Swap-by-swap changes to a minibinder against a putative minor capsid protein

The target is a putative minor capsid protein from Carnobacterium maltaromaticum, possibly just one domain of it: MNLLAVPKETLVHSCSYSEYTGEFDRWNNQLYGPQTIIEYCRIDETPVYSRNKEQKTITADAVIFCFAEHTTPFLAFKEQSKIVYNNRERIITKVITNAHPFKNEVFSYELEVI

The starting minibinder is: DDFSDIFRSLDRRQRRSLRRFFRVSFRVLRVVFIDGDRFFSGGGVVRFFRQLREMIREFYERFR

Backbone model:
Amino acid sequence: MNLLAVPKETLVHSCSYSEYTGEFDRWNNQLYGPQTIIEYCRIDETPVYSRNKEQKTITADAVIFCFAEHTTPFLAFKEQSKIVYNNRERIITKVITNAHPFKNEVFSYELEVI
Amino acid sequence: DDFSDIFRSLDRRQRRSLRRFFRVSFRVLRVVFIDGDRFFSGGGVVRFFRQLREMIREFYERFR
């Protein structure tokens, strides 16, 4: 079957992913799962704006593009999870899921982070 | 033309998914262009169009 992905050489970035647990330590800090290094993704640091026609507001500081064919590991990323790249700590606020047209599976995620 | 006819033969879900593929692909390529990566000077455009051609060929064979 066809490979729904951009060419691998466009996915030159990596980041660390620590999954949201919903648990807190005794100082009320959010606990995250162990770090996983995500390789072969593309980080776009262009701010994402709301689609409000009367007022533009920033809804994400960056987007991380992941493709099932190349991104390793290809996880079921959760909202509220922590992403770290280039000494920046971000939180996933939205996971956009892009479904395969011919198979019942995901070919890509877009991770909006703040 | 043949590709237009094939595209019109898809159901709504398949068209939506393909539209999302093109949109996300061009968003990534735009970022690659803005970042100044060697992708474009290193033959990346040719490889991308080859990948698209292979996808279209497989689709054509599936729905001919």

Every structure and binding effect described here is a computed prediction rather than a measurement.

1. The first round applies V31I/D37K to the starting design. Binder Val31, on helix 1, rests against target Asp44, and Asp37, in a binder loop, forms a salt bridge with target Arg42. The pair is predicted to destabilize the complex severely, so the starting design remains the parent, the best design so far. No reliable binding mode emerges. Lysine would put a positive charge beside Arg42, a plausible problem, but the bulkier isoleucine could also contribute.

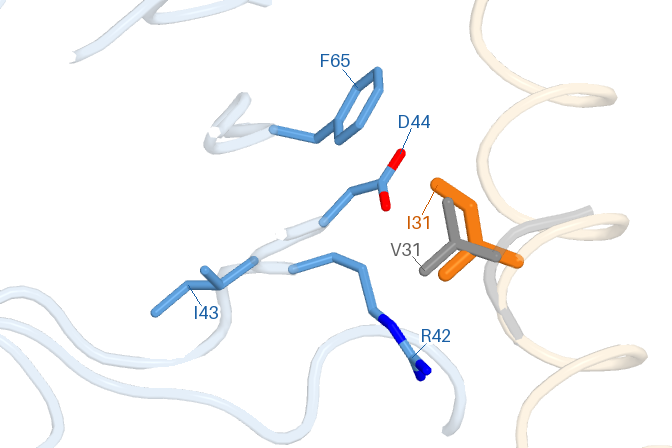
V31I near target Arg42, Ile43, Asp44 and Phe65, with the old side chain gray, the new one orange and target residues blue. Throughout, dashed lines are the polar contacts of just the one model drawn; the text counts only contacts that most of the models share.

2. F21Y changes a helix 1 phenylalanine that lies against target Leu4, Ala5 and Phe107. The variant is a better predicted binder and becomes the parent. Tyr21 contacts target Leu3, Leu4 and Phe107 and hydrogen bonds to the Leu4 backbone. Binder Phe48, Gln51 and Leu52 also close around Leu4, while some contacts with target Ala99 and Pro101 fade. Tyrosine probably helps by keeping the aromatic packing while adding a hydroxyl that can anchor an exposed stretch of backbone.

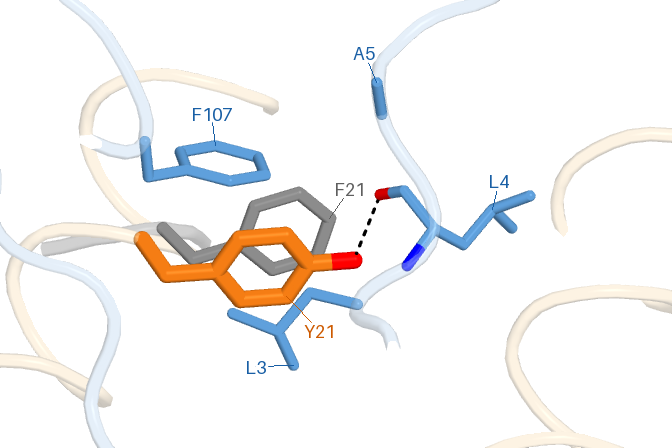
F21Y with target Leu3, Leu4, Ala5 and Phe107.

3. R13L replaces a helix 1 arginine that hydrogen bonds to the backbone of target His100 and Pro101. It scores about level with the parent and is not kept. Leu13 finds no lasting partner, though binder Phe59 picks up target Leu3. The arginine's hydrogen bonds seem dispensable, perhaps because water can satisfy those backbone groups just as well.

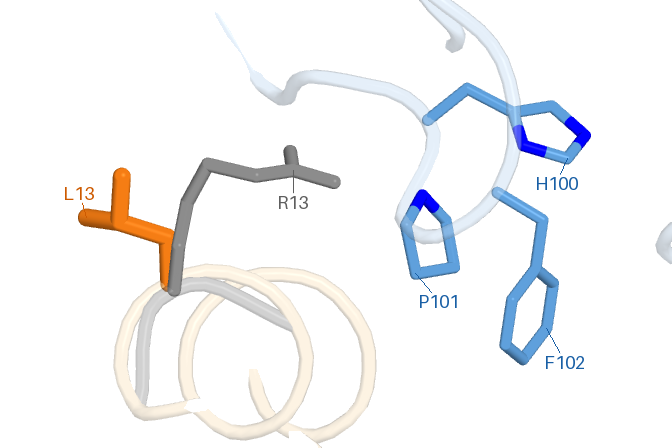
R13L beside target His100, Pro101 and Phe102.

4. E58D shortens an acidic side chain on helix 2 that has no consistent target contact in the parent. Predicted binding is essentially unchanged, and the parent stays. Asp58 is also out of contact, while binder Leu18 regains its hold on target Pro101. Keeping the same charge at a position off the interface probably changes little.

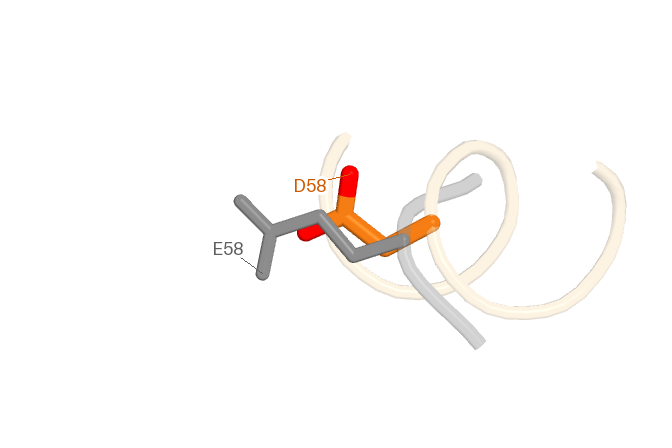
E58D, with no target residue close enough to draw.

5. V24A trims a helix 1 valine that sits against target Phe65, Phe67 and Glu110. This swap is predicted to destabilize the complex and is dropped. Ala24 only grazes target Phe67, Asn98, Ser108 and Glu110. New contacts from binder Val28 to target Arg42 and from Phe59 to target Leu3 do not make up the difference. A lone methyl group is probably too small to cover the aromatic patch.

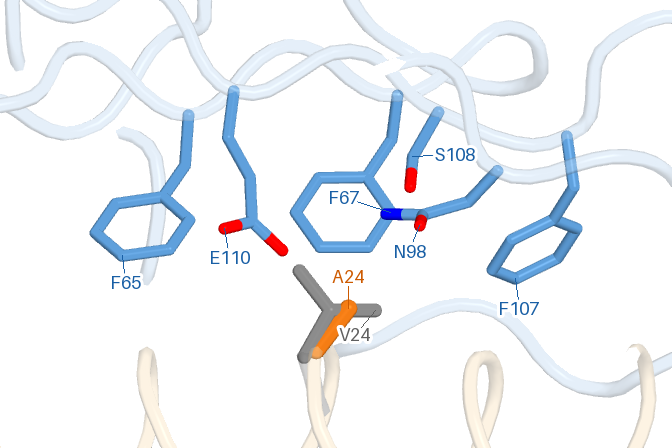
V24A among target Phe65, Phe67, Asn98, Phe107, Ser108 and Glu110.

6. L18N/F59W alters both helices. Binder Leu18 brushes target Leu3 and Pro101, and Phe59 leans on target Met1 and Phe102. The variant scores far below the parent and is discarded. The prediction gives no dependable placement on the target. Asparagine brings a polar amide into greasy surroundings and tryptophan needs more room, so either could be responsible.

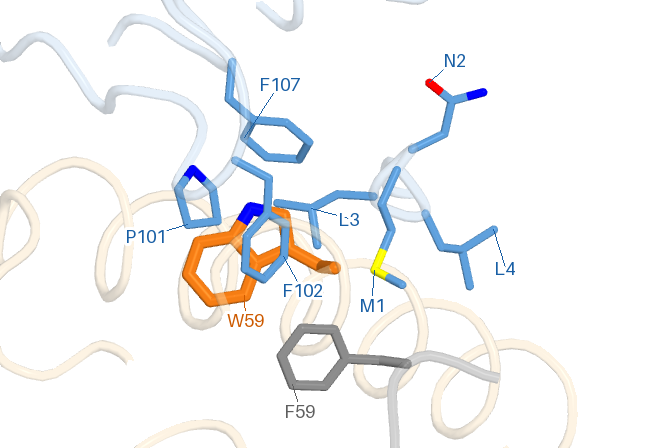
F59W, with the variant laid onto the earlier design's pose, near target Met1, Asn2, Leu3, Leu4, Pro101, Phe102 and Phe107.

7. G44S/Q51N makes two swaps in helix 2, where Gly44 has no regular contact with the target and Gln51 touches target Leu4. Together they are predicted to stabilize the complex, giving a new parent that also carries Tyr21. Ser44 stays off the target, Asn51 still touches Leu4, and binder Arg13 loses its hydrogen bond to target His100. The contacts do not explain the gain. Serine might make the backbone less floppy, but neither swap is tested alone.

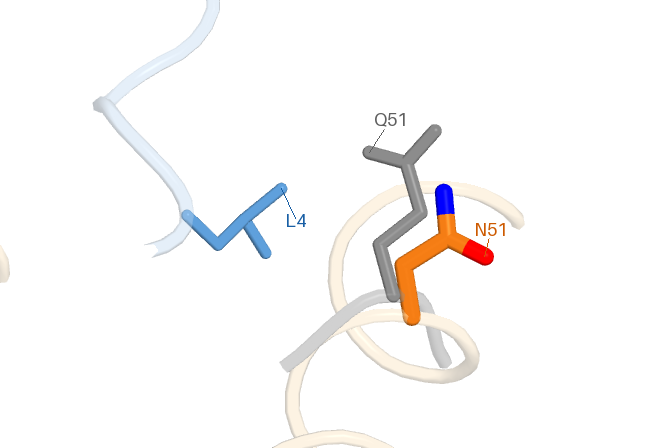
Q51N next to target Leu4.

8. Next is S17N/V32L, both on helix 1. Ser17 lies against target Pro101, and Val32 against target Thr10 and Arg42. The result is a much poorer predicted binder, and the parent is retained. Asn17 reaches target Ala99 as well as Pro101, but Leu32 keeps only Thr10, and binder Val31 shifts from target Asp44 to Arg42. Disturbed packing around Arg42 is a possible cause, though this round cannot separate the swaps.

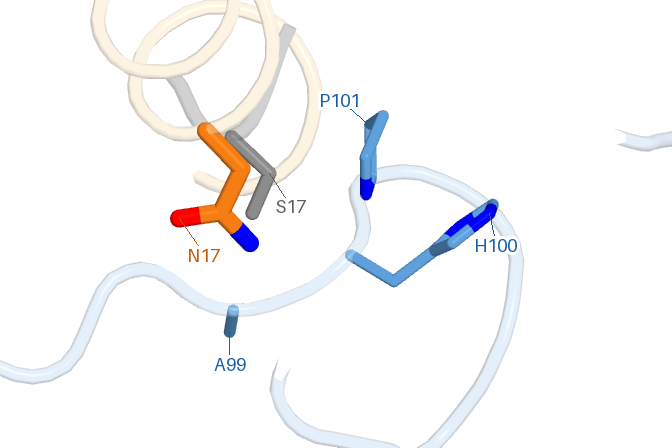
S17N with target Ala99, His100 and Pro101.

9. L18I/V24I puts isoleucine at two helix 1 positions. Leu18 contacts target Pro101, while Val24 meets target Phe65, Phe67 and Glu110. This combination scores far below the parent and goes no further. Its position on the target is uncertain. Both swaps stay hydrophobic, which points to shape: an extra carbon at 24 may crowd the target, or branching near the backbone at 18 may fit badly.

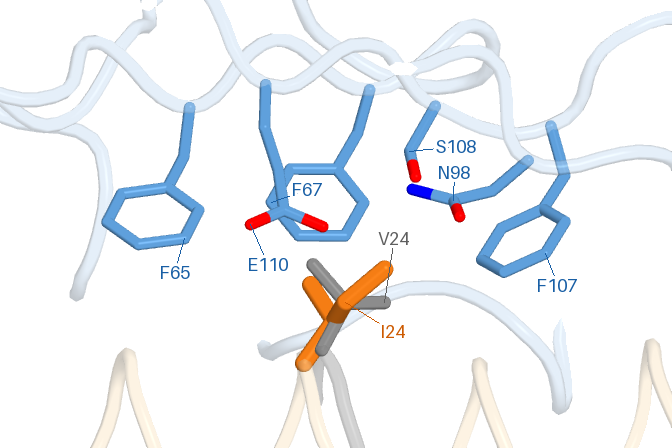
V24I with target Phe65, Phe67, Asn98, Phe107, Ser108 and Glu110.

10. In S17M/Y21I, the outgoing serine touches target Pro101, and the tyrosine contacts target Leu3, Leu4 and Phe107 while bonding to the Leu4 backbone. The swaps are predicted to destabilize the complex greatly, so neither is kept. There is no trustworthy model of the bound state. Isoleucine has neither the ring nor the hydroxyl, a likely cost given round 2, although methionine could also be too long for position 17.

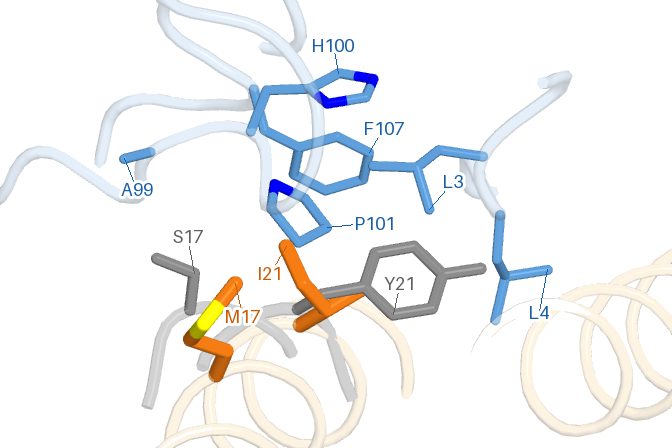
Y21I and S17M with target Leu3, Leu4, Ala99, His100, Pro101 and Phe107.

11. D37E/F39L edits the loop between the binder's helices. Asp37 pairs with target Arg42, and Phe39 covers target Pro7, Glu9 and Thr10. Far below the parent is where this variant scores, and it is set aside. Glu37 makes no persistent contact despite keeping the charge, and Leu39 holds only Thr10. The salt bridge may depend on aspartate's exact reach, and leucine covers less surface than a ring; their separate costs are unknown.

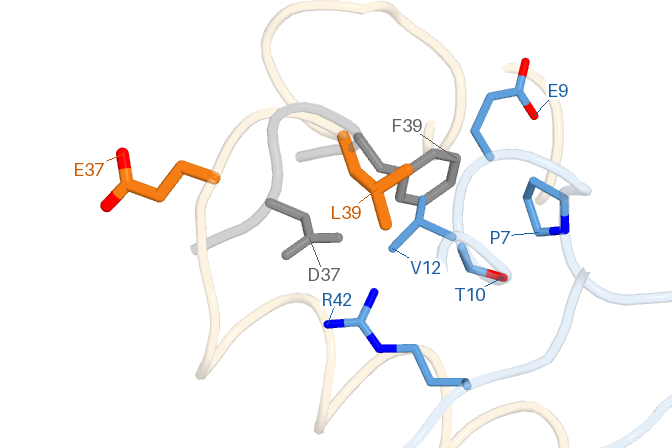
F39L and D37E with target Pro7, Glu9, Thr10, Val12 and Arg42.

12. R13K/L18F returns to helix 1, where Arg13 now only skims target His100 and Pro101 and Leu18 rests on Pro101. It is a poorer predicted binder, so the parent stands. Lys13 has no stable contact, while Phe18 spreads over target Leu3, Pro101 and Phe102. Since position 13 tolerated leucine earlier, an awkward fit of the larger ring is the likelier explanation, though it is not isolated.

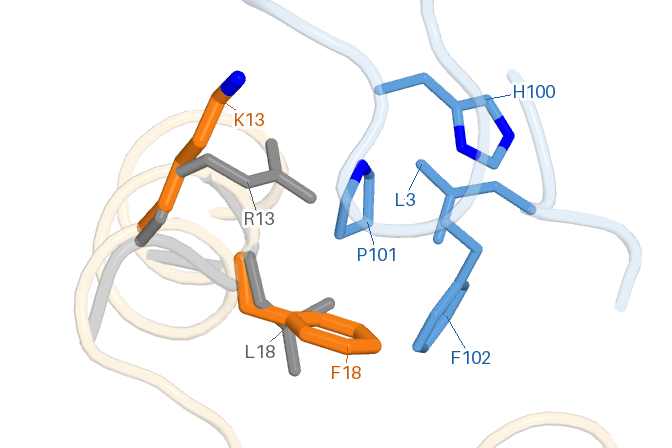
L18F and R13K with target Leu3, His100, Pro101 and Phe102.

13. Q14W/R20N replaces two more helix 1 residues. Gln14 is at the fringe of target Pro101 and Phe102, and Arg20 hydrogen bonds to target Asn98. The variant scores well below the parent, a large drop, and is not carried forward. Trp14 gains a hydrogen bond to the Pro101 backbone and lies on Phe102, but Asn20 hardly reaches Asn98. Losing arginine's reach may outweigh the new contacts, or tryptophan's bulk may itself be costly.

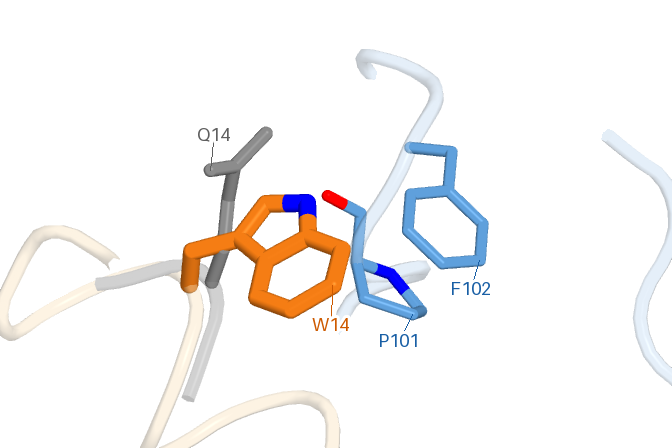
Q14W beside target Pro101 and Phe102.

14. V32L is now tried alone, replacing the valine that contacts target Thr10 and Arg42. It is predicted to destabilize the complex sharply and is rejected. Leu32 again keeps only Thr10. Binder Phe40 takes over from Phe39 against that threonine, the Asp37 salt bridge to target Arg42 disappears, and Arg20 loses its bond to target Asn98. The longer side chain seems to displace its neighbours, and this swap could be enough to account for round 8.

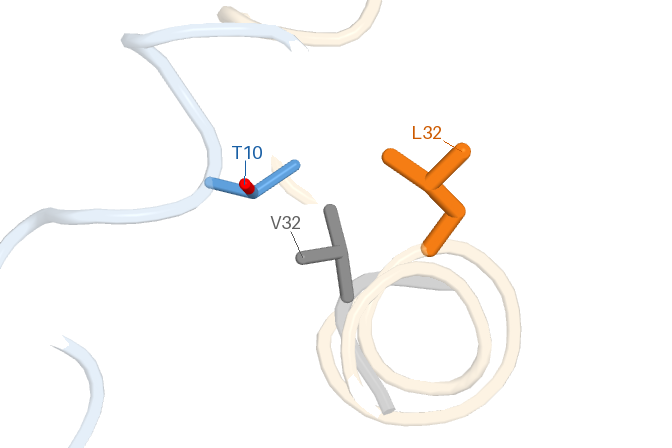
V32L near target Thr10, with the old binder laid onto the new pose.

15. I6L changes a loop residue near the binder's N-terminus that makes no sustained target contact. The swap scores below the parent, so Ile6 stays. Leu6 does not engage the target either, leaving the drop unexplained by contacts. An effect on the binder's own conformation is possible.

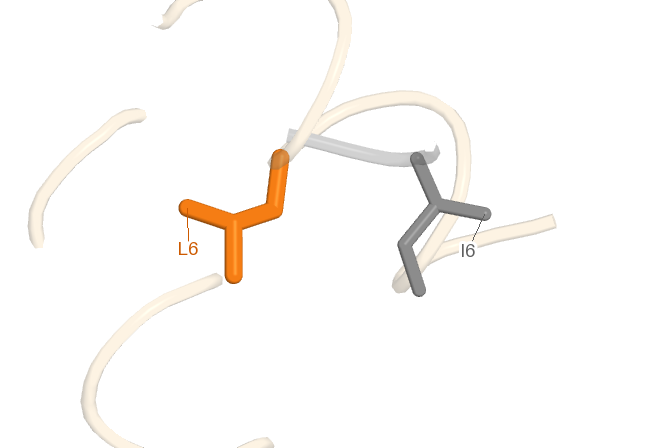
I6L, with the old binder laid onto the new pose and no target residue close enough to draw.

16. V28L enlarges a helix 1 valine that lies on target Phe65 and Phe67. It is neither a better nor a poorer predicted binder to any clear degree, and the parent is unchanged. Leu28 keeps Phe67 and extends to target Val6, Thr10, Leu11 and Arg42. Binder Val31 picks up Phe65 and Gln14 gains target Phe102, but Phe39 loses Thr10. There appears to be room for leucine here, with gains and losses roughly cancelling.

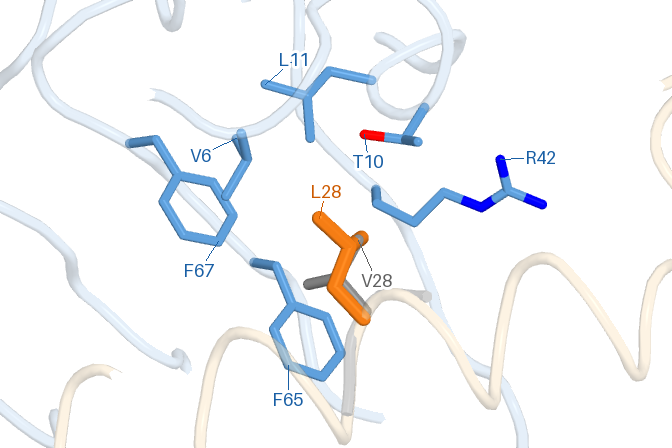
V28L among target Val6, Thr10, Leu11, Arg42, Phe65 and Phe67.

17. S17E/D37Y replaces the serine against target Pro101 and the aspartate paired with target Arg42. The pair makes a much poorer predicted binder and is dropped. No convincing complex is modelled. Tyrosine cannot form the salt bridge, and glutamate puts a larger, charged group beside a proline ring; either or both may matter.

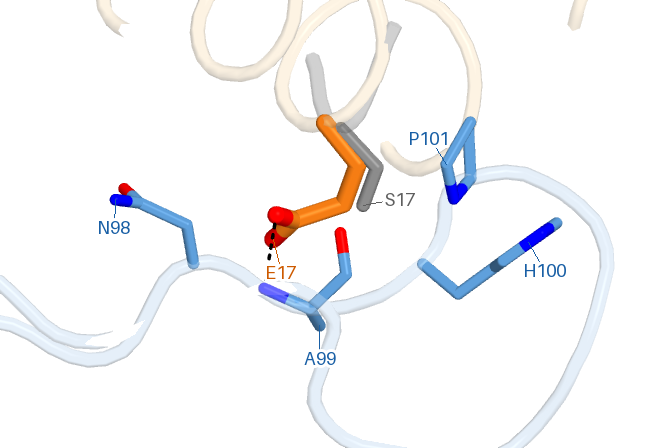
S17E with target Asn98, Ala99, His100 and Pro101.

18. R23V/F63L removes a helix 1 arginine that forms a salt bridge with target Glu110 and a helix 2 phenylalanine that touches target Met1 and Phe102. The variant scores about the same as the parent, which is kept. Neither new residue holds a target contact, binder Val24 loses Glu110, and Phe48 loses target Leu4. Binder Arg20 now pairs with Glu110, however, which may compensate for the missing arginine.

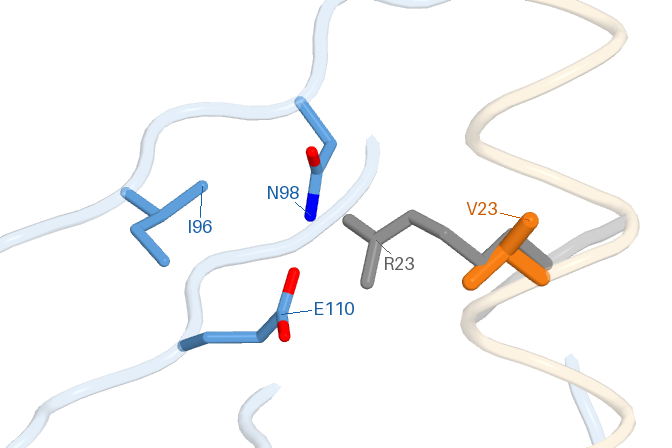
R23V with target Ile96, Asn98 and Glu110.

The best design overall comes from round 7 and carries F21Y/G44S/Q51N. It is a better predicted binder than the start, with a confidently modelled interface: DDFSDIFRSLDRRQRRSLRRYFRVSFRVLRVVFIDGDRFFSGGSVVRFFRNLREMIREFYERFR

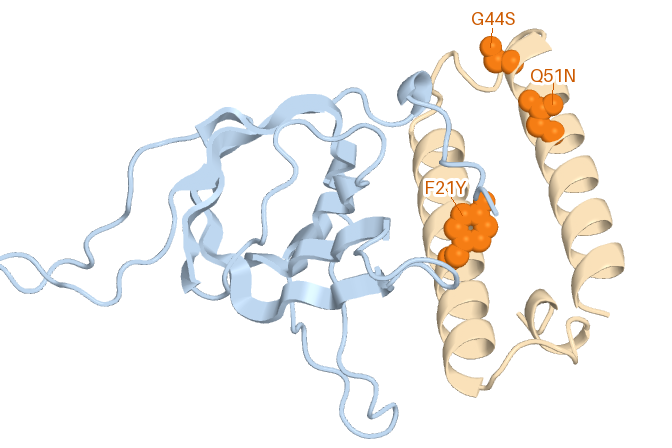
The final complex, with the target pale blue, the binder pale orange and side chains that differ from the start as orange spheres.

For this target, the predictions favor a closely fitted hydrophobic face with polar anchors. Binder position 21 does best with tyrosine, which packs against target Leu3, Leu4 and Phe107 and bonds to the Leu4 backbone. Binder Phe48, Leu52, Met55 and Phe59 add nonpolar cover over the target's N-terminal loop. Ser44 and Asn51 are favored as a pair, for unclear reasons.

Size matters along helix 1. Valine is favored over alanine at 24, facing target Phe65 and Phe67, and strongly over leucine at 32, facing target Thr10 and Arg42. Position 28 accepts either valine or leucine. Ile6 is worth keeping even though it lies off the interface.

The predictions also favor a short acid at binder position 37 for target Arg42, an aromatic ring at 39, a small residue at 17 and leucine at 18 against target Pro101, and arginines near target Asn98 and Glu110. That evidence is weaker, because those residues were changed only in pairs. Positions 13, 23, 58 and 63 look more forgiving. Avoid disturbing the packing around target Arg42, and avoid adding bulk merely to gain contacts, since the larger side chains that touch more of the target never improve predicted binding unless, like Tyr21, they also suit the site.